The target is a type II toxin-antitoxin system RelE/ParE family toxin from Parabacteroides.

Target sequence: MTYTVIWLEKAKTAFEQQKNWYLNTMGRHAAKKFTDAILKDADRLAKSPHLGQIEPILEDLPERYRSLVCGKHFKLVYFIEETTIYIVAIRDCRQSPGKLREII

Starting nanobody, with residues numbered sequentially along the chain: QVKLQESGGGLVQPGESLTLSCAVSVRHFFLWTLGWYRQAPGKQREMVASIDKGGKTTYLDSVKGRFTVSRDNTKNTVKLQMNSLKPEDTAIYYCNAKRLTPKVELDYWGQGTQVTVSS

Predicted starting complex, target first:
Amino acid sequence: MTYTVIWLEKAKTAFEQQKNWYLNTMGRHAAKKFTDAILKDADRLAKSPHLGQIEPILEDLPERYRSLVCGKHFKLVYFIEETTIYIVAIRDCRQSPGKLREII
Amino acid sequence: QVKLQESGGGLVQPGESLTLSCAVSVRHFFLWTLGWYRQAPGKQREMVASIDKGGKTTYLDSVKGRFTVSRDNTKNTVKLQMNSLKPEDTAIYYCNAKRLTPKVELDYWGQGTQVTVSS
């Protein structure tokens, strides 16, 4: 079964900002490589929704958030409701986990 | 913290209109089913209008064609446009927000706003 993947506005904005950063600092090929890697991993979630591990810092919230590491240093933070995956954030894995709660 | 705050109630004459609004402070508002309920003195609370996450609406038969529920997912509000008001519409109107999550069924209520249609 293939789930629908929806990027929430904050996640969509963060993704575009990161793509533009690569474009402006490292050029078009780096931006495309980043973009293709993230989109490939998002597509993997559509086929394997539970691929990401449970996100422990958000465990008290009702949505049961998960994270999938992607694009070398990034993770997609998401939850599943019915047959839809909602991507709520894309983050650098090296950032403080405490701030994740503030942006979702 | 979850908060539902109704506004727009008041005293009106038969045939007049009111717009109720509810500000809904919840995470991921667009996933919630929102509704308006009412309770007249001595009666049970009844659903008046509901709008689900897909925008599908449901109405109490006696208000169909007169009342319209709508939602604004950018402002996190749900509104009830009440036209052609009648004395039997007199009640306290409550905003409601419901959502089924993987862990729990969430169900929250506002404190209500009085609508009085004079006879």

Every structure and every change in binding described here was computed with a predictive model; nothing was measured in the lab.

The first candidate changed the starting nanobody, which was the current lead, by L31G. What followed for predicted binding was a large impairment, so the starting design stayed in place. L31 sits in CDR1, and in the lead its side chain lay against F79 and Y86, two aromatic residues on the target's strands. Glycine has no side chain to offer them. The model no longer settled on a reliable placement for this variant, so its new contacts cannot be read. The likely reason for the drop is the loss of a greasy side chain from a greasy spot.

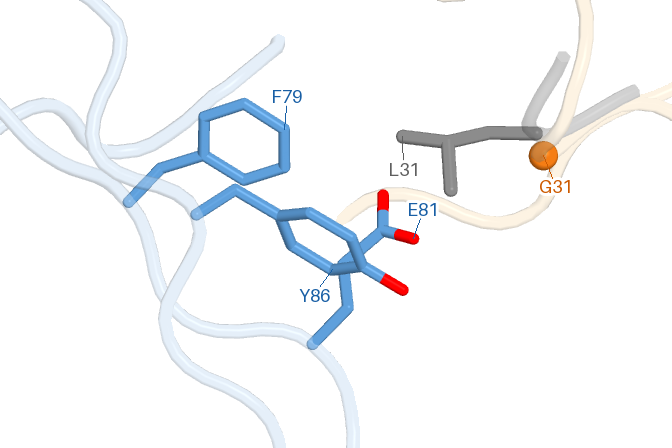
L31G in close-up, with the old side chain in gray, the new residue in orange and target residues F79, E81 and Y86 in blue. Dashes in these pictures mark polar contacts in a single prediction; a bond that most other predictions lack is treated as absent in the text.

The next candidate put tyrosine at the same place. With L31Y, the complex with the target was predicted to be less stable than with the current lead, and the swap was dropped. Tyrosine is large and aromatic and might seem a natural partner for F79 and Y86, but again the model gave no dependable pose, so what Y31 would touch is unknown. One possible reading is that the space that held leucine did not suit a bulkier side chain carrying a polar hydroxyl.

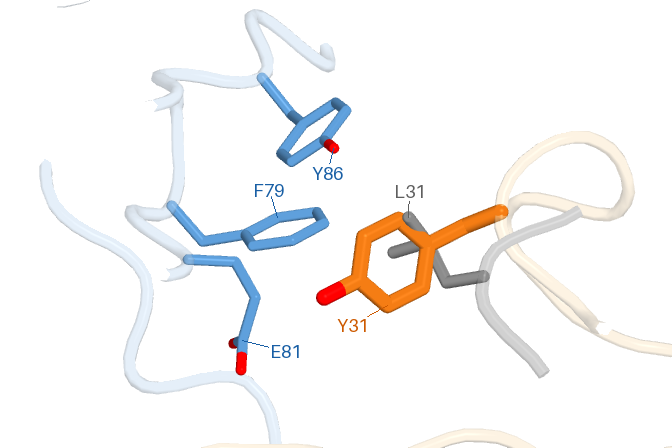
L31Y in close-up, with target residues F79, E81 and Y86.

Attention then moved to CDR3, with R99N. Once this variant was modelled, the binder was expected to bind the target about as before, and the lead did not change. R99 is positively charged and formed salt bridges with the target's E63 and E81, also lying against E63. Asparagine is shorter and uncharged, and it kept no lasting contact. Elsewhere, though, the binder's R27 now paired with E63 and its K53 with E81, while L31 touched E81. These new charge pairs may have made up for the ones that were lost.

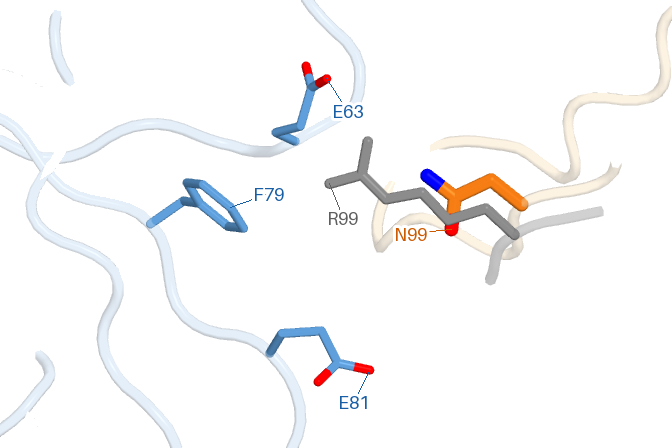
R99N in close-up, with target residues E63, F79 and E81.

Two positions along the same loop, the swap was T101S. Its predicted outcome was a loss of binding to the target relative to the current lead, and it was not carried forward. The side chain of T101 hydrogen-bonded to the backbone of the target's P62 and also lay against that proline. Serine keeps the hydroxyl but lacks threonine's methyl group. The model could not place this complex with confidence, so the contacts of S101 are unknown; the missing methyl is the obvious chemical difference, and it may be what mattered.

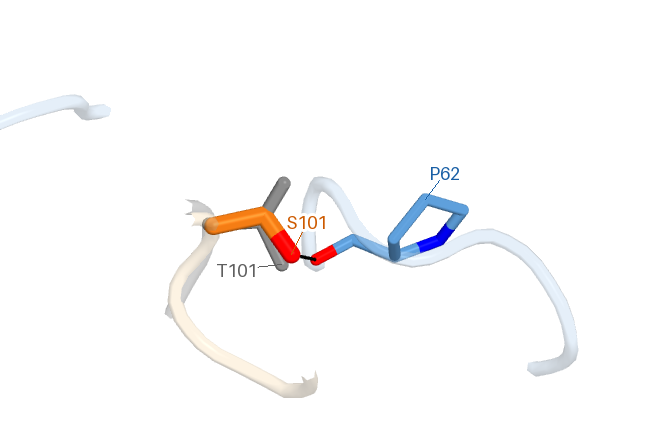
T101S in close-up, with target residue P62.

K53V came next, in CDR2. By the model's reckoning, this variant was a weaker binder than the current lead, which therefore stood. K53 had formed a salt bridge with E82, an acidic residue in a target loop. Valine is similar in being able to touch other residues, but it carries no charge and cannot answer a glutamate in that way. No trustworthy pose emerged, so the new surroundings of V53 cannot be described. Losing the positive charge beside an acidic patch probably explains the setback.

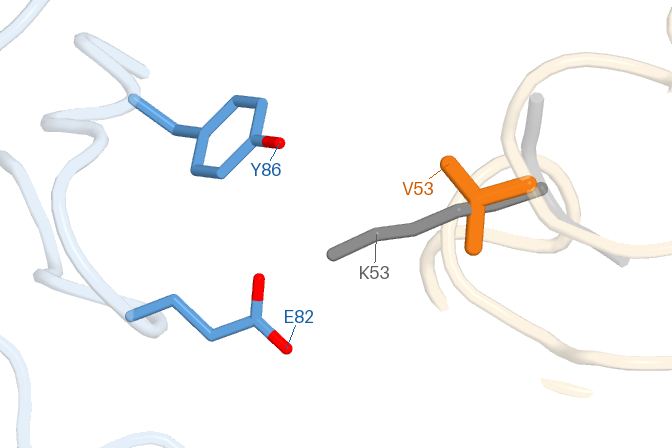
K53V in close-up, with target residues E82 and Y86.

The binder was next changed by R27I, at the start of CDR1. What followed for predicted binding was no net effect, and the lead was kept. In that lead, R27 only grazed L61, E63, Y65 and I104 on the target, and isoleucine made no lasting contact at all. The CDR3 loop shifted its contacts a little: K103 gained a hydrogen bond to the backbone of E63, and V104 and L106 both met P62, while P102 left E63 and K103 left L61. Since the arginine had been doing little here, little was probably lost with it.

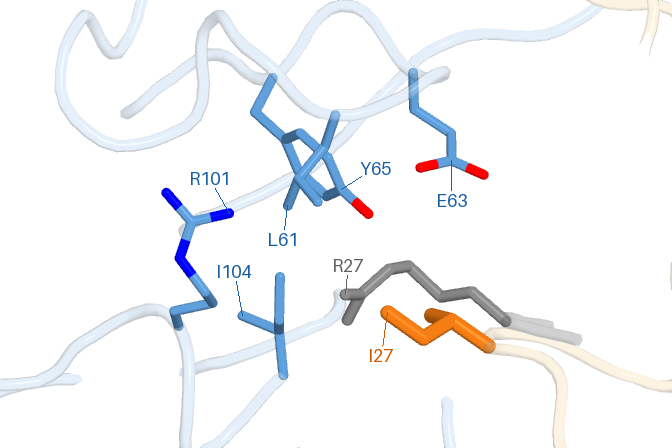
R27I in close-up, with nearby residues L61, E63, Y65, R101 and I104 of the target.

With V104I, another CDR3 swap, the complex was predicted to be as stable as before, and the current lead remained. V104 had only a marginal contact with the target's P62, and I104 of the binder had the same. Isoleucine is one carbon larger than valine and just as greasy, so the change was mild, and the extra bulk seems to have found nothing more to touch.

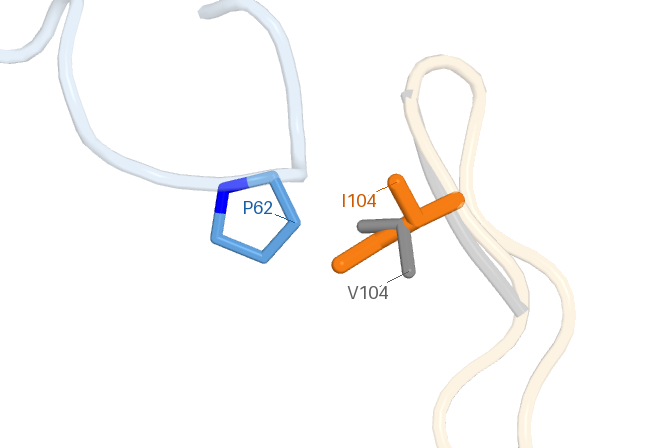
V104I in close-up, with target residue P62.

Back in CDR1, the next swap was H28F. Once it was adopted, the binder was predicted to bind the target much more tightly than the current lead, and H28F was carried forward into a new one. H28 had lain against E63 and F79 and hydrogen-bonded to Y65. F28 gave up that hydrogen bond but lay against L8, E63, F79 and V88, three of them hydrophobic. R27 also gained a salt bridge with E63 and a hydrogen bond to Y65, and V104 now met P62, while P102 lost E63 and K103 lost L61. The gain fits a fully greasy aromatic ring replacing a more polar one in a mostly hydrophobic pocket.

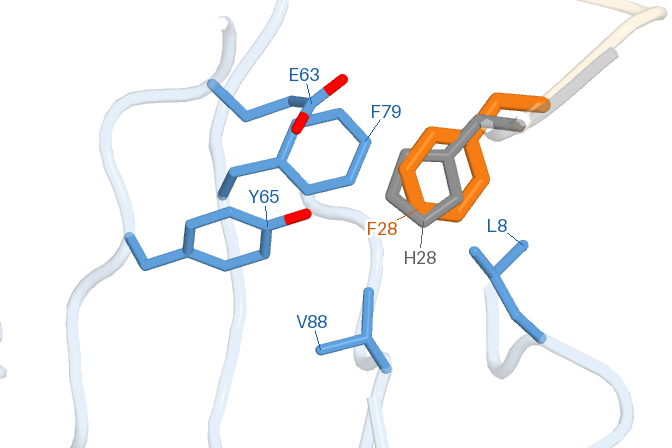
H28F in close-up, with target residues L8, E63, Y65, F79 and V88.

On this new lead, the CDR2 lysine was tried as arginine. The predicted outcome of K53R was no real change in binding to the target, so K53 was retained. The lysine paired with E82, whereas R53 formed salt bridges with both E81 and E82. An added charge pair might look like an improvement, yet the prediction did not register one. Both side chains are positively charged, and that shared feature appears to be enough here.

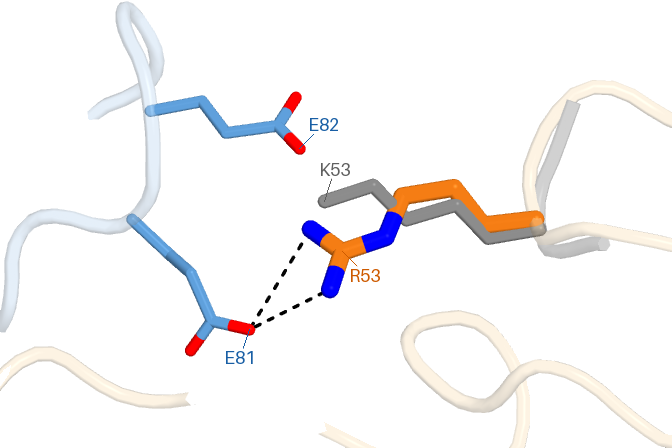
K53R in close-up, with target residues E81 and E82.

The following swap was W32Y, near the end of CDR1. By the model's reckoning, this variant was a stronger binder than the current lead, and it became the lead in turn. The contacts do not explain why. Neither W32 nor Y32 had any lasting contact with the target, and the one recorded change was a loss, the salt bridge between the binder's R27 and E63. An effect inside the nanobody, such as on the shape of CDR1, is possible but was not shown.

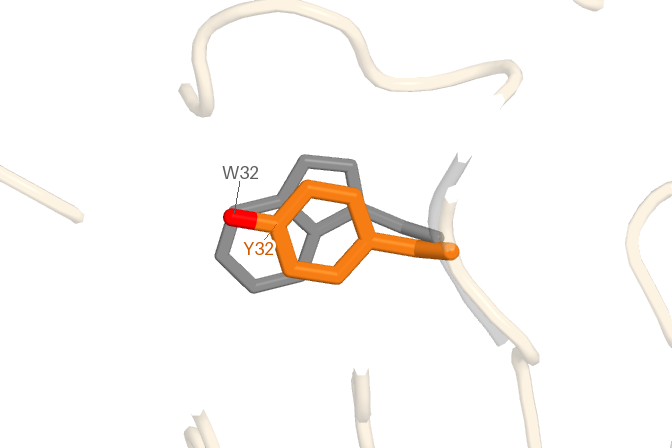
W32Y in close-up, with no target residue close enough to be drawn.

R27 was then revisited on the updated design, which was changed by R27Y. What followed for predicted binding was an impairment, and the lead held. In this lead, R27 was no longer a bystander: its side chain hydrogen-bonded to the backbone of the target's I104 and lay against that residue. Tyrosine made no lasting contact in its place. The likely cause is simply the loss of the contacts with I104.

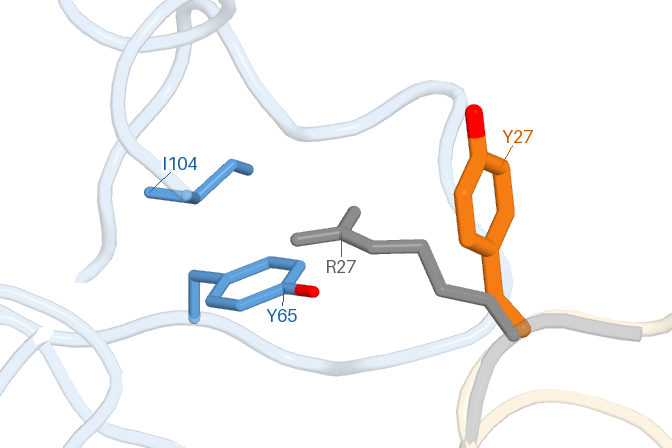
R27Y in close-up, with target residues Y65 and I104.

Leucine was tried at the same position. With R27L, the complex was predicted to be less stable than with the current lead, and R27 stayed. Leucine cannot form the side-chain hydrogen bond to the backbone of I104, and it did not keep the packing either. The earlier isoleucine swap had cost nothing, but in that design R27 had only grazed the target. The same position seems to have mattered more once the arginine had found a partner.

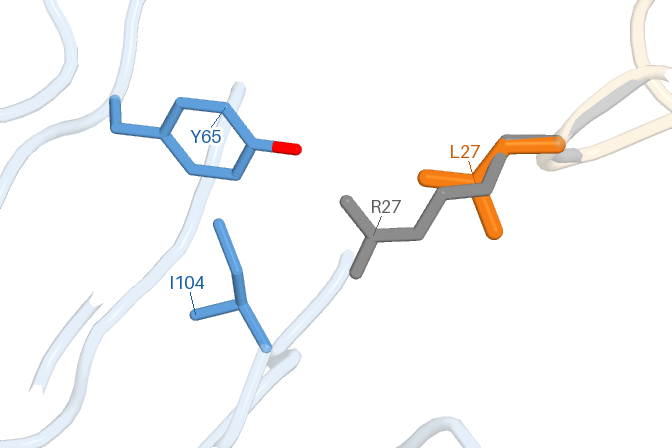
R27L in close-up, with target residues Y65 and I104.

At position 31, the next swap was L31S. Once modelled, this variant was expected to bind the target much more loosely than the current lead, which was left as it was. This time the new contacts could be read. L31 had lain against F79 and Y86; S31 touched neither and instead hydrogen-bonded to E81. In CDR3, K103 gained packing on P62 but lost its hydrogen bond to the backbone of E63. A small polar side chain probably could not repay the loss of hydrophobic contact with the two aromatic residues.

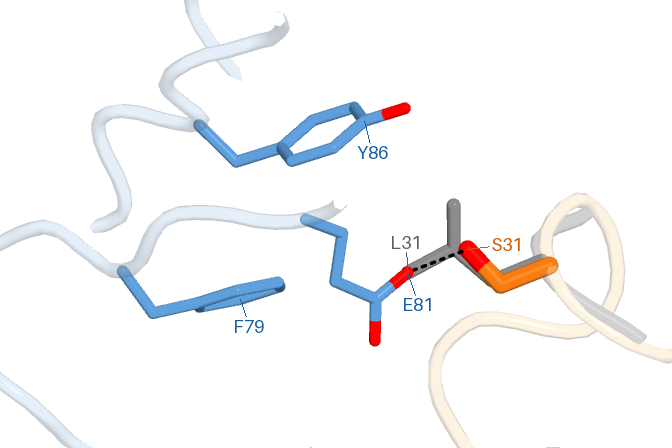
L31S in close-up, with target residues F79, E81 and Y86.

Next to it, F30 was replaced by glycine. The predicted outcome of F30G was a loss of binding to the target, and the current lead was kept. F30 had lain against L8, in a target loop, and Y86, on a strand. Glycine left both without a partner and made no lasting contact of its own. The lost hydrophobic surface is a sufficient explanation, though glycine can also loosen a loop.

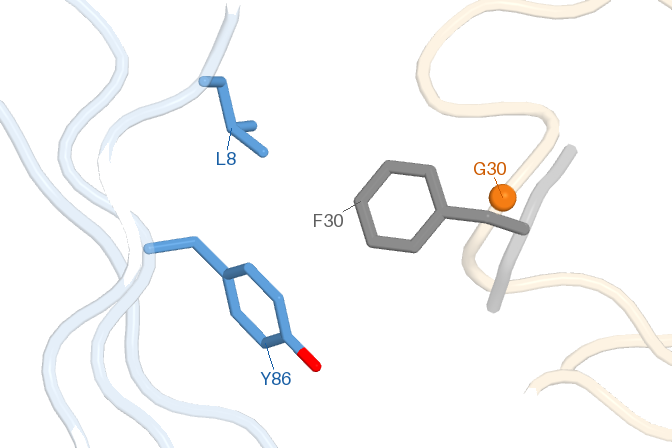
F30G in close-up, with target residues L8 and Y86.

L100K brought a positive charge into CDR3. By the model's reckoning, this variant was as good a binder as the current lead, but no better, so L100 remained. L100 had only brushed E81 on the target, and K100 did the same. Lysine and glutamate carry opposite charges and could in principle attract each other, but no salt bridge appeared, perhaps because this side chain sits at the edge of the contact.

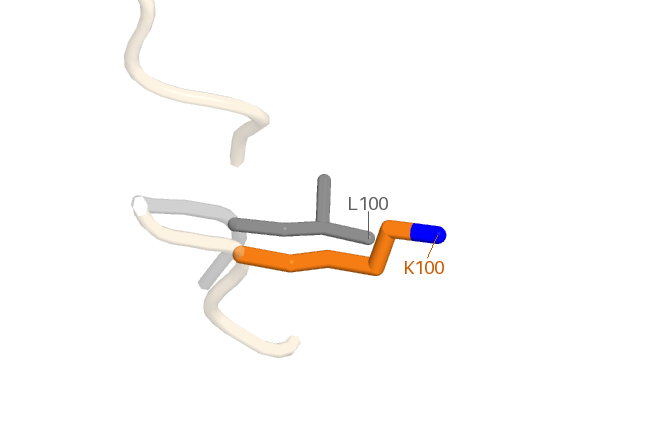
L100K in close-up, with no target residue close enough to be drawn.

The phenylalanine at position 28 was tested next, by F28Y. What followed for predicted binding was an impairment, and F28 stayed in the lead. On contacts alone this is surprising. Y28 still lay against L8, E63, F79 and V88, and it added both packing and a hydrogen bond with Y65, while K103 gained packing on P62. The contacts therefore do not account for the result. One possibility is that a hydroxyl group is costly to place in such greasy surroundings, even with a partner for it.

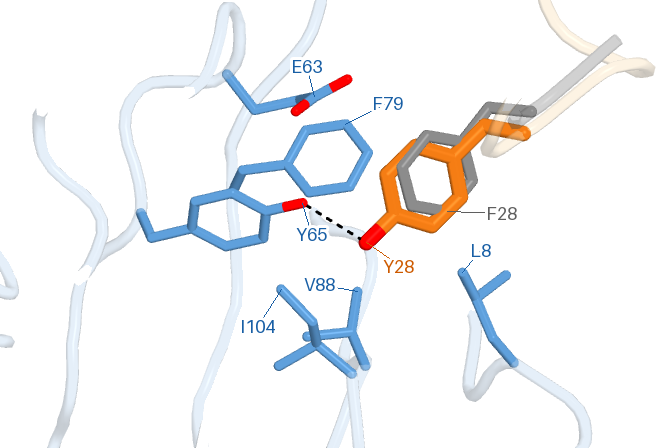
F28Y in close-up, with target residues L8, E63, Y65, F79, V88 and I104.

Isoleucine followed at the same position. With F28I, the complex was predicted to be less stable than with the current lead, and the swap was not kept. I28 still met L8, E63 and F79 but no longer V88. R27 gave up its hydrogen bond and packing at I104 for a salt bridge with E63, and K103 gained packing on P62. Isoleucine is greasy but smaller than phenylalanine and not aromatic, so it probably filled the site less well.

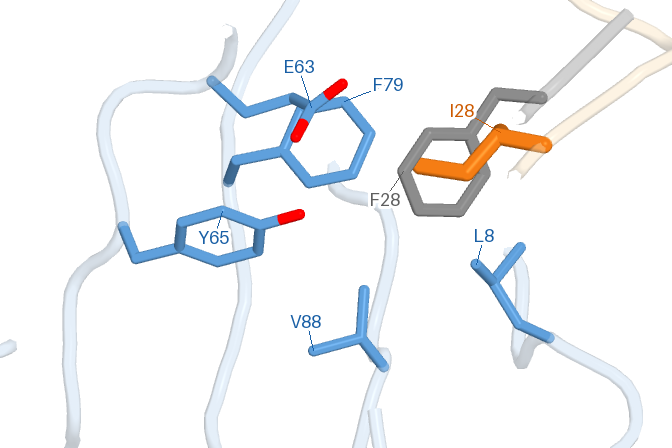
F28I in close-up, with target residues L8, E63, Y65, F79 and V88.

T101S was then tried again, now on the improved design. Once modelled there, it was expected to make the binder hold the target more loosely than the current lead did, and T101 was retained. This time the pose was readable. S101 kept the side-chain hydrogen bond to the backbone of P62 but lost the packing on that proline. V104 also left P62, and K103 exchanged its hydrogen bond to the backbone of E63 for packing on P62. The missing methyl group is again the likeliest reason.

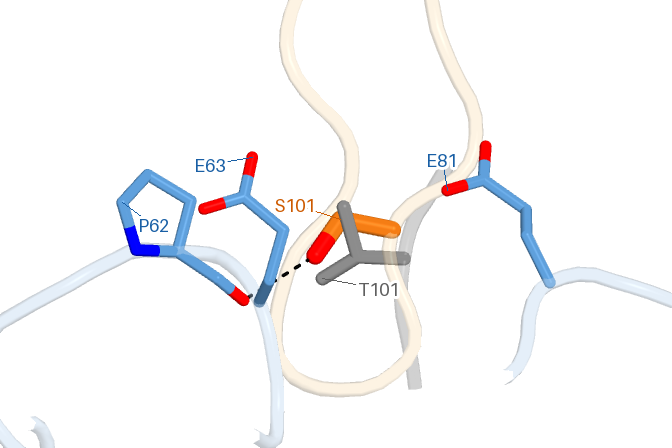
T101S on the improved design in close-up, with target residues P62, E63 and E81.

The neighboring CDR3 residue was changed by P102A. Its predicted outcome was a gain in binding to the target over the current lead, and the swap was carried forward. The contacts offer little explanation. P102 had only skimmed R64 and I80, and A102 did the same, while K103 lost its hydrogen bond to the backbone of E63. Alanine is smaller than proline and leaves the backbone freer, which may have let the loop settle better, but that is a guess.

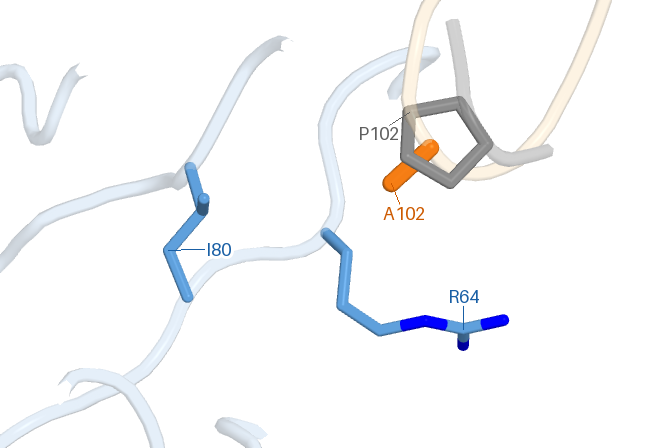
P102A in close-up, with target residues R64 and I80.

The best design overall was therefore the starting nanobody with H28F + W32Y + P102A, predicted to bind far better than the start.

Final nanobody: QVKLQESGGGLVQPGESLTLSCAVSVRFFFLYTLGWYRQAPGKQREMVASIDKGGKTTYLDSVKGRFTVSRDNTKNTVKLQMNSLKPEDTAIYYCNAKRLTAKVELDYWGQGTQVTVSS

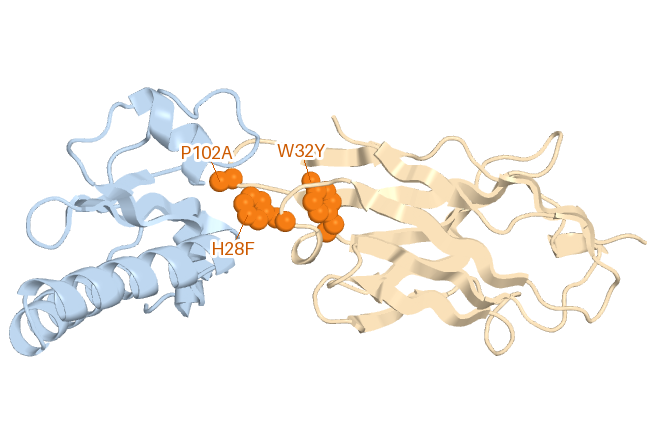
The whole final complex, with the target in pale blue, the binder in pale orange and the side chains that differ from the start as orange spheres.

What the predictions favor for this target is a greasy CDR1 set against a hydrophobic patch, flanked by positive charges. Position 28 did best with phenylalanine, against L8, F79 and V88; histidine, tyrosine and isoleucine all ranked lower. Position 31 wanted leucine against F79 and Y86, with glycine, tyrosine and serine all worse. Position 30 needed a side chain to meet L8 and Y86, though only glycine was tried, so other large residues remain open.

Around that patch, the target's acidic residues favor basic partners. Position 53 worked equally well as lysine or arginine near E81 and E82, but not as valine. R99 pairs with E63 and E81 in the final design, yet asparagine cost nothing in the starting one, so its charge may be replaceable. R27 earned its place only once it reached I104. In CDR3, threonine at 101 suits P62 because it seems to need both its hydroxyl and its methyl, and serine fell short twice.

The swaps to avoid are those that shrink or add polarity to the CDR1 residues facing the greasy patch, and those that remove the charge at position 53. An extra hydrogen bond or salt bridge did not guarantee a gain, as F28Y and K53R showed. The benefits of W32Y and P102A are predicted but not explained by contacts, so they are better treated as leads to test than as rules.